Interviewer: The target is a phage excisionase from Betaproteobacteria, possibly one domain of it: MKWVKLTKYCALSGDTPDAVYAKNRKRIWIEGIHYRKVEDGCIWINIEEVEKWVAQVPVQPQQRHVA

The starting binder is a nanobody: QVQLVESGGGPVEAGGSLRLSCAASGRGSDIYAMAWFRQAPGKEREFLSVLFRISGYTSIADSVKGRFTMSRDPAKITVYLQMNGLKPEDTAVYYCAAVRRRGPLNVRSDSYWSDWGQGTQVTVSS

Predicted structure:
């Protein structure tokens, strides 16, 4: 399953809701990529994108613009 | 506590293939991710791949991309490393690692991983 409610994500991963809110607020996670706020007011987490983010090595700053 | 046991290592000729296995026992259901590392004599431990249990997503280090593939047995907490096109420079002790909860970011650092197997030797001869 790619998208899960925040509470299920926390149960599966051991993350906490407050840690998720902080990452979203600081734009460490991006709405539409790692999470979405849906019509019912719940936050849904894209588990695959979060795991890709966890797996990333530090990215060097980009020096050129992509057209 | 999770116990990890690697198997499938051994001698192999250059160009050959091996499949390593890592079986988790104990509290394996608590595992969030598993990884393969290797350490050649006189070198630092090198990250090879990671597999996340929830989604099955895998990531492979660039140095072995196209030759090594990580996978899992969906029925049990076992991961595999399929190694093709083996070269003498792949000679190393191969380690399985696990983490039970999501922690600090950097799966490529060996300090991220809380549980380690004893390793299995792979020796590639020409």
């Amino acid at each position: 399953m790619k998208w899960v409610k925040l509470t299920k994500y926390c149960a599966l991963s051991g993350d906490t809701p407050d840690a998720v809110y902080a990452k979203n607020r600081k734009r460490i996670w991006i709405e539409g990529i790692h999470y979405r706020k849906v019509e019912d007011g719940c936050i849904w987490i894209n588990i695959e994108e979060v795991e890709k983010w966890v797996a990333q090595v530090p990215v060097q700053p980009q020096q050129r613009h992509v057209a | 506590q999770v116990q990890l046991v690697e198997s499938g290592g051994g001698p192999v000729e250059a160009g050959g293939s091996l499949r390593l296995s890592c079986a988790a026992s104990g509290r394996g259901s608590d595992i969030y991710a598993m990884a393969w590392f290797r350490q050649a004599p006189g070198k630092e431990r090198e990250f090879l791949s990671v597999l996340f249990r929830i989604s099955g997503y895998t990531s492979i280090a660039d140095s072995v991309k196209g030759r090594f593939t990580m996978s899992r047995d969906p029925a049990k907490i076992t991961v595999y490393l399929q190694m093709n096109g083996l070269k003498p420079e792949d000679t190393a002790v191969y380690y399985c690692a696990a983490v039970r909860r999501r922690g600090p970011l950097n799966v490529r650092s060996d300090s991220y991983w809380s549980d380690w197997g004893q390793g299995t030797q792979v020796t590639v001869s020409s």

Where do they meet?

Designer: At a largely helical site around target residues 12 to 15 and 47 to 55. The binder uses all three CDR loops, and its numbering is sequential. Every structure and outcome here is a model's prediction, plausible but unmeasured.

Interviewer: The first round is R102->F + R108->V, in CDR3. What happens?

Designer: R102 makes a backbone hydrogen bond with target S13 and a salt bridge with D15, while R108 grazes target V57. The variant is predicted to bind worse, with no reliable placement. The lost salt bridge or the bulky ring could be responsible.

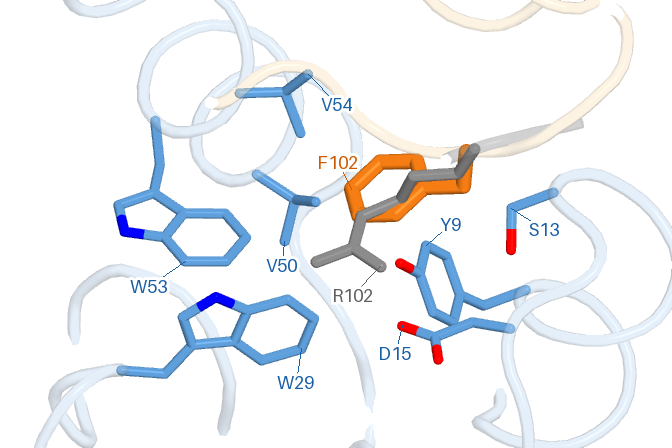
R102->F overlaid on the earlier pose near target S13 and D15, with the old side chain gray, the new orange and the target blue. The close-ups each come from a single predicted structure, whose polar contacts are dashed; the text counts only contacts that most of the models share.

Interviewer: And Y32->H + I54->S + Y57->D?

Designer: Y32, in CDR1, rests on target S13. In CDR2, I54 touches target L12 and I47, and Y57 lies along target E48, E51 and K52. Computed binding goes down, and the pose is uncertain. Aspartate may be repelled by those glutamates.

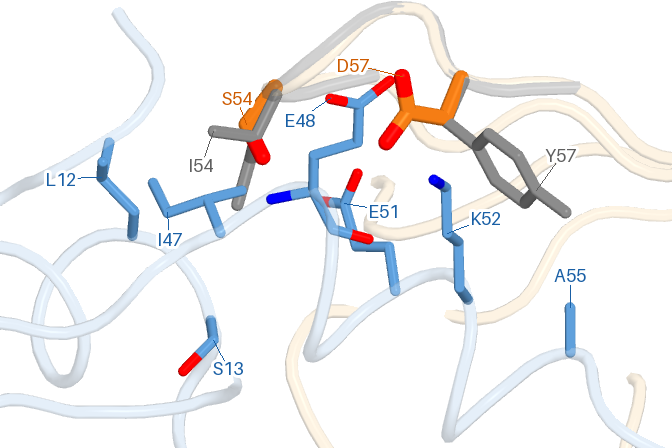
Y57->D + I54->S on the earlier pose, near target I47, E48 and E51.

Interviewer: What about F52->E + S55->F + R101->H?

Designer: In CDR2, F52 covers target E51, V54 and A55, and S55 hydrogen-bonds to that E51. R101, in CDR3, contacts target G14. The predicted effect is negative, and no clear complex emerges. Plausibly, an acid suits this partly nonpolar, partly acidic patch poorly.

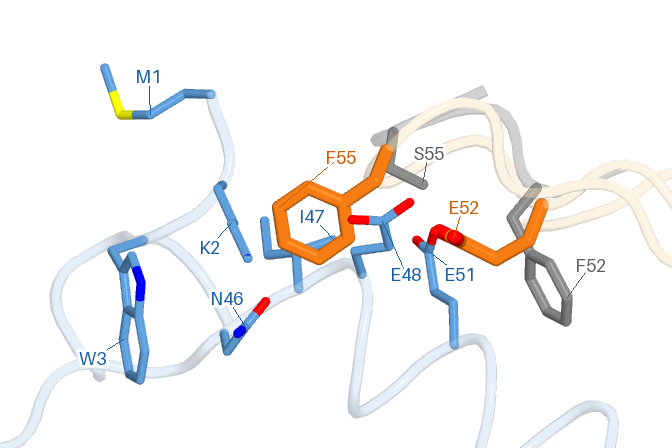
S55->F + F52->E on the earlier pose, near target I47, E48 and E51.

Interviewer: And N106->S, in CDR3?

Designer: N106 has no stable contact. Predicted affinity is much higher, making this the best design so far. Serine hydrogen-bonds to the backbone of target V57 and touches V59, while binder I54 gains a backbone hydrogen bond to target K2. The shorter side chain probably puts its polar group where the target loop can use it.

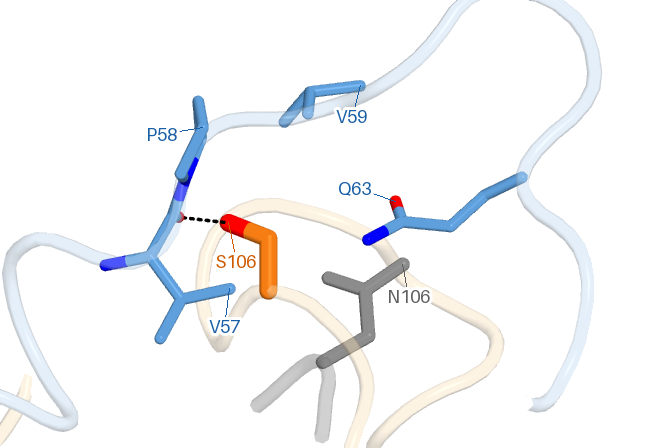
N106->S beside target V57, P58 and V59.

Interviewer: From there, F52->Q + Y57->F + R101->E?

Designer: F52 and Y57 lie on the target helix around E51, and R101 meets target G14. This is predicted to bind far worse, without a dependable pose. Losing the F52 ring may cost nonpolar contact, though any of the three could contribute.

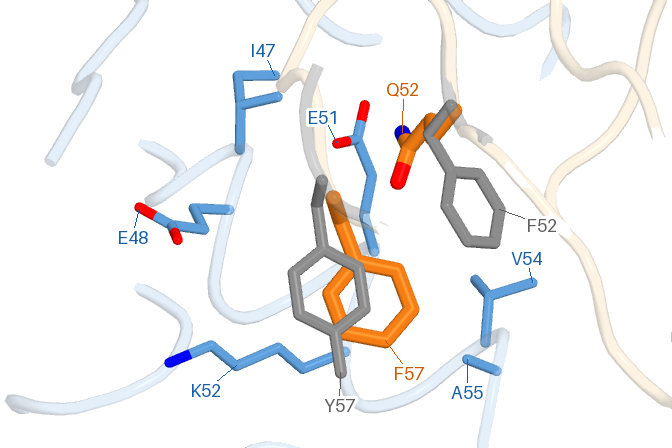
Y57->F + F52->Q on the earlier pose, near target E51, K52 and V54.

Interviewer: How about L105->D + S106->F + R108->L?

Designer: L105 brushes target V57 and Q63, while S106 and R108 hydrogen-bond to the target backbone at V57 and A55, respectively. Computed binding goes down sharply. The geometry is unresolved, but neither phenylalanine nor leucine has a side chain that could make those bonds.

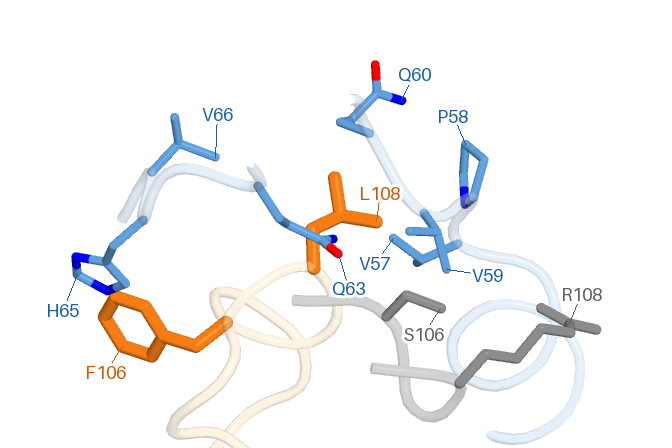
S106->F + R108->L on the earlier pose, near target V57, V59 and Q63.

Interviewer: And F52->W + P104->E + S106->N?

Designer: F52 sits on target E51, V54 and A55. P104 skims target V57, whose backbone binder S106 engages. The predicted effect is strongly negative, with no trustworthy placement. Undoing the serine swap likely explains part of it, so tryptophan cannot be judged separately.

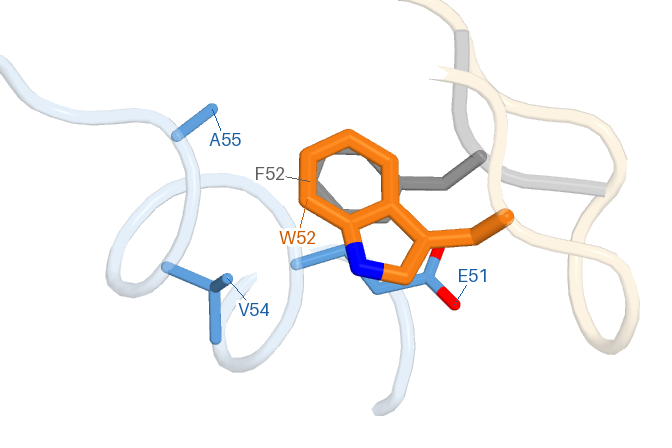
F52->W beside target E51, V54 and A55.

Interviewer: What does I54->S + R102->V + S114->D do?

Designer: I54 contacts target K2, L12 and I47. R102 engages target S13, D15 and V54, but lies near the target's positively charged K23. S114 has no lasting contact. The combination is predicted to be beneficial, and all three carry forward.

V102 keeps the backbone bond and nestles against target S13, D15 and V54. Binder S54 makes only glancing contacts, and D114 no steady ones. Relief of repulsion from K23 may outweigh the lost salt bridge, although no swap is isolated.

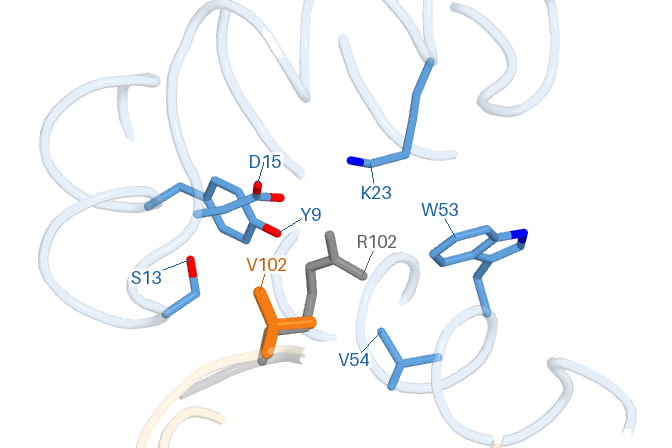
R102->V among target S13, D15, K23 and V54.

Interviewer: And S111->A, in CDR3?

Designer: S111 just reaches R64 and V66 in the target's tail. The swap is predicted to be about neutral and is not kept. Alanine makes no persistent contact, suggesting that the light touch matters little.

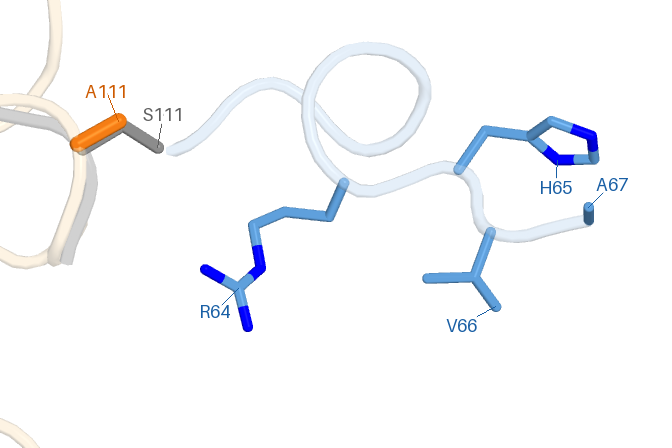
S111->A near target R64 and V66.

Interviewer: What about P104->S + L105->G?

Designer: P104 grazes target V57, and L105 now leans on target Q63. The pair is predicted to bind better and joins the best design so far. Both new residues merely brush target V57, so contacts do not explain the gain. A more flexible CDR3 might settle more easily.

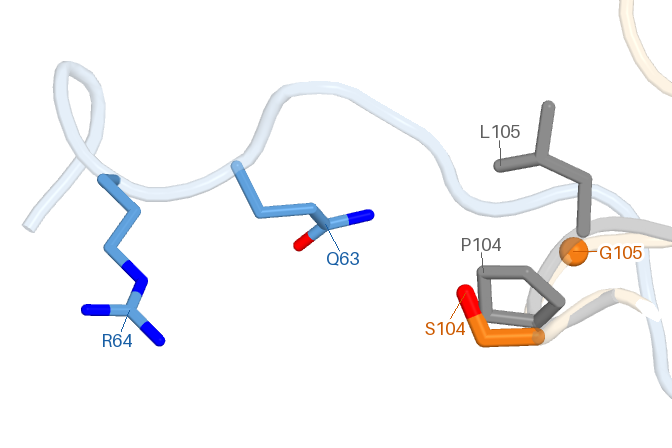
L105->G + P104->S near target Q63 and R64.

Interviewer: Then F52->L + R101->W + V102->S?

Designer: F52 and V102 both touch target V54, with V102 also on target S13 and D15, and R101 on target G14. Predicted affinity is far lower, and the binder finds no convincing position. Leucine and serine may offer too little nonpolar surface, or tryptophan may crowd the target loop.

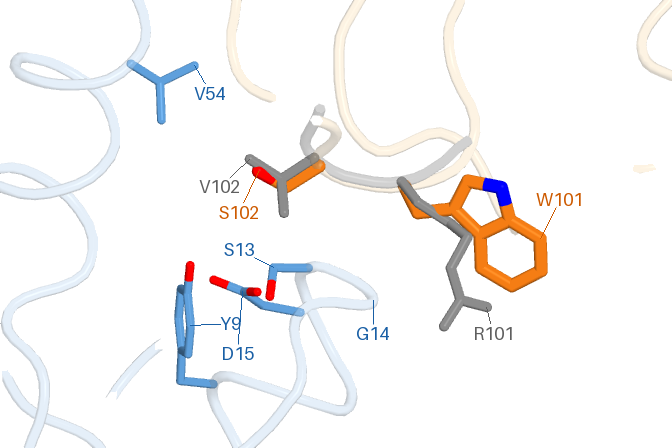
V102->S + R101->W on the earlier pose, near target S13, G14 and D15.

Interviewer: And Y32->S + V102->N?

Designer: Both old residues press against target S13. The pair is predicted to be strongly deleterious, leaving the new contacts uncertain. Removing a ring and making valine's position polar could loosen that shared packing.

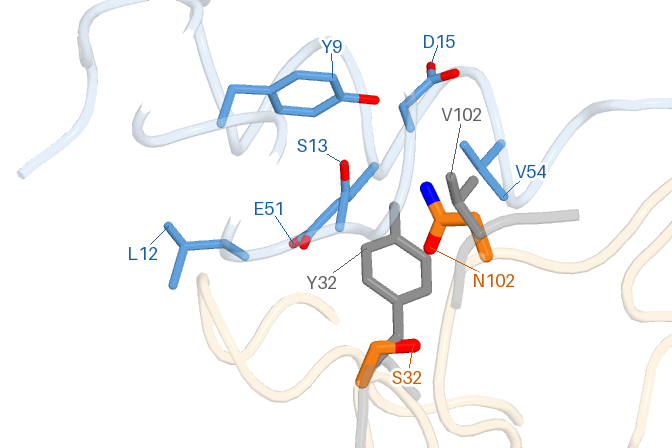
V102->N + Y32->S near target S13, D15 and V54.

Interviewer: How does Y57->G + S106->T fare?

Designer: Y57 lies against target E51 and K52, and S106 holds target V57 and V59. Computed binding goes down steeply. G57 has no stable contact, and T106 only skims target Q56. Binder S55 loses target E48, though binder V107 gains contact with target V54. Threonine's extra methyl may disrupt the hydrogen bond, but the missing ring could matter as much.

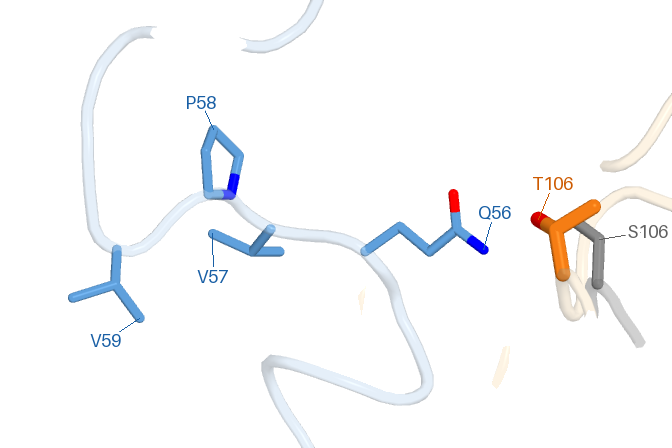
S106->T near target Q56, V57 and V59.

Interviewer: And S55->G + R101->S + S106->P?

Designer: S55 touches target E48 and bonds to E51, R101 meets target G14, and S106 bonds to target V57. The variant is predicted to bind much worse. Yet binder residues 55 to 57 gain backbone hydrogen bonds to target E51, Y57 adds target A55, and S101 still meets G14. P106 touches target V57 and V59 but cannot donate a hydrogen bond. That loss, or proline's rigidity, may outweigh the additions.

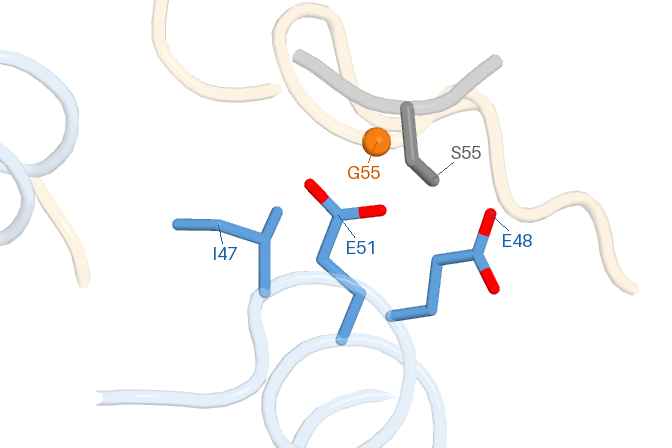
S55->G beside target I47, E48 and E51.

Interviewer: What about Y57->S alone?

Designer: The tyrosine rests on target E51 and K52. Predicted affinity is lower. Serine hydrogen-bonds to E51, but the K52 contact disappears and binder S55 loses target E48. The new bond apparently cannot replace the ring's broad surface.

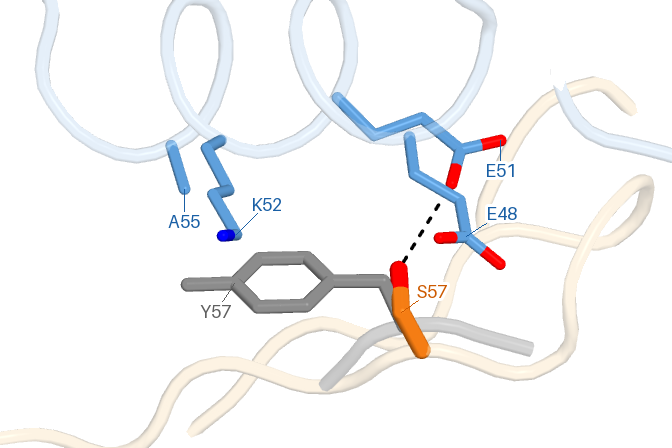
Y57->S beside target E48, E51 and K52.

Interviewer: And Y57->E?

Designer: This replaces the same ring on target E51 and K52. The predicted effect is negative and large. Glutamate hardly reaches E51, and binder S55 again loses target E48. Repulsion from those two acids probably compounds the lost packing.

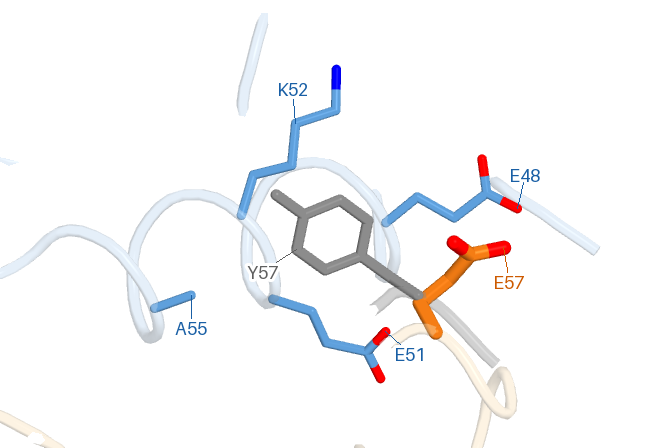
Y57->E beside target E48, E51 and K52.

Interviewer: Which design comes out best overall?

Designer: The one carrying I54->S + R102->V + P104->S + L105->G + N106->S + S114->D. It has a confidently modelled interface and is predicted to bind far better than the start: QVQLVESGGGPVEAGGSLRLSCAASGRGSDIYAMAWFRQAPGKEREFLSVLFRSSGYTSIADSVKGRFTMSRDPAKITVYLQMNGLKPEDTAVYYCAAVRRVGSGSVRSDSYWDDWGQGTQVTVSS

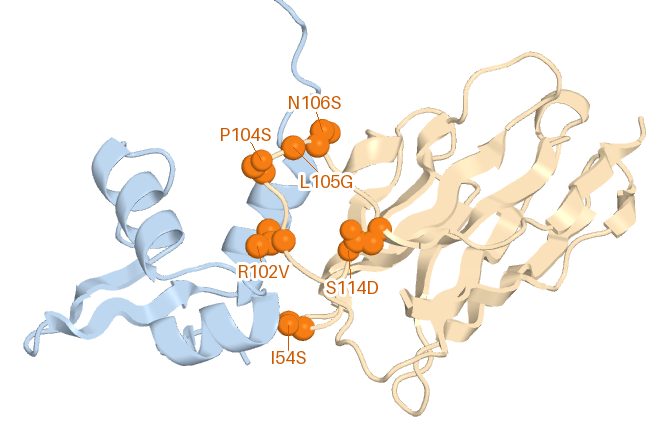
The final complex, with the target pale blue, the binder pale orange and the changed side chains as orange spheres.

Interviewer: So what does this target want from a binder?

Designer: The predictions most clearly favor serine at binder position 106, bonding to the backbone of target V57, and tyrosine at binder position 57, lying on target E51 and K52. Single swaps support both.

Evidence from combined swaps is less direct. It favors aromatic F52 over target V54 and A55, small polar S55 bonding to target E51, and compact nonpolar V102 against target S13 and D15, with Y32 and R101 retained on target S13 and G14. Small, flexible residues appear to suit binder positions 104 and 105.

The predictions argue against acids facing target E48 and E51, against stripping the interface's aromatic rings, and against anything larger or stiffer than serine at binder position 106.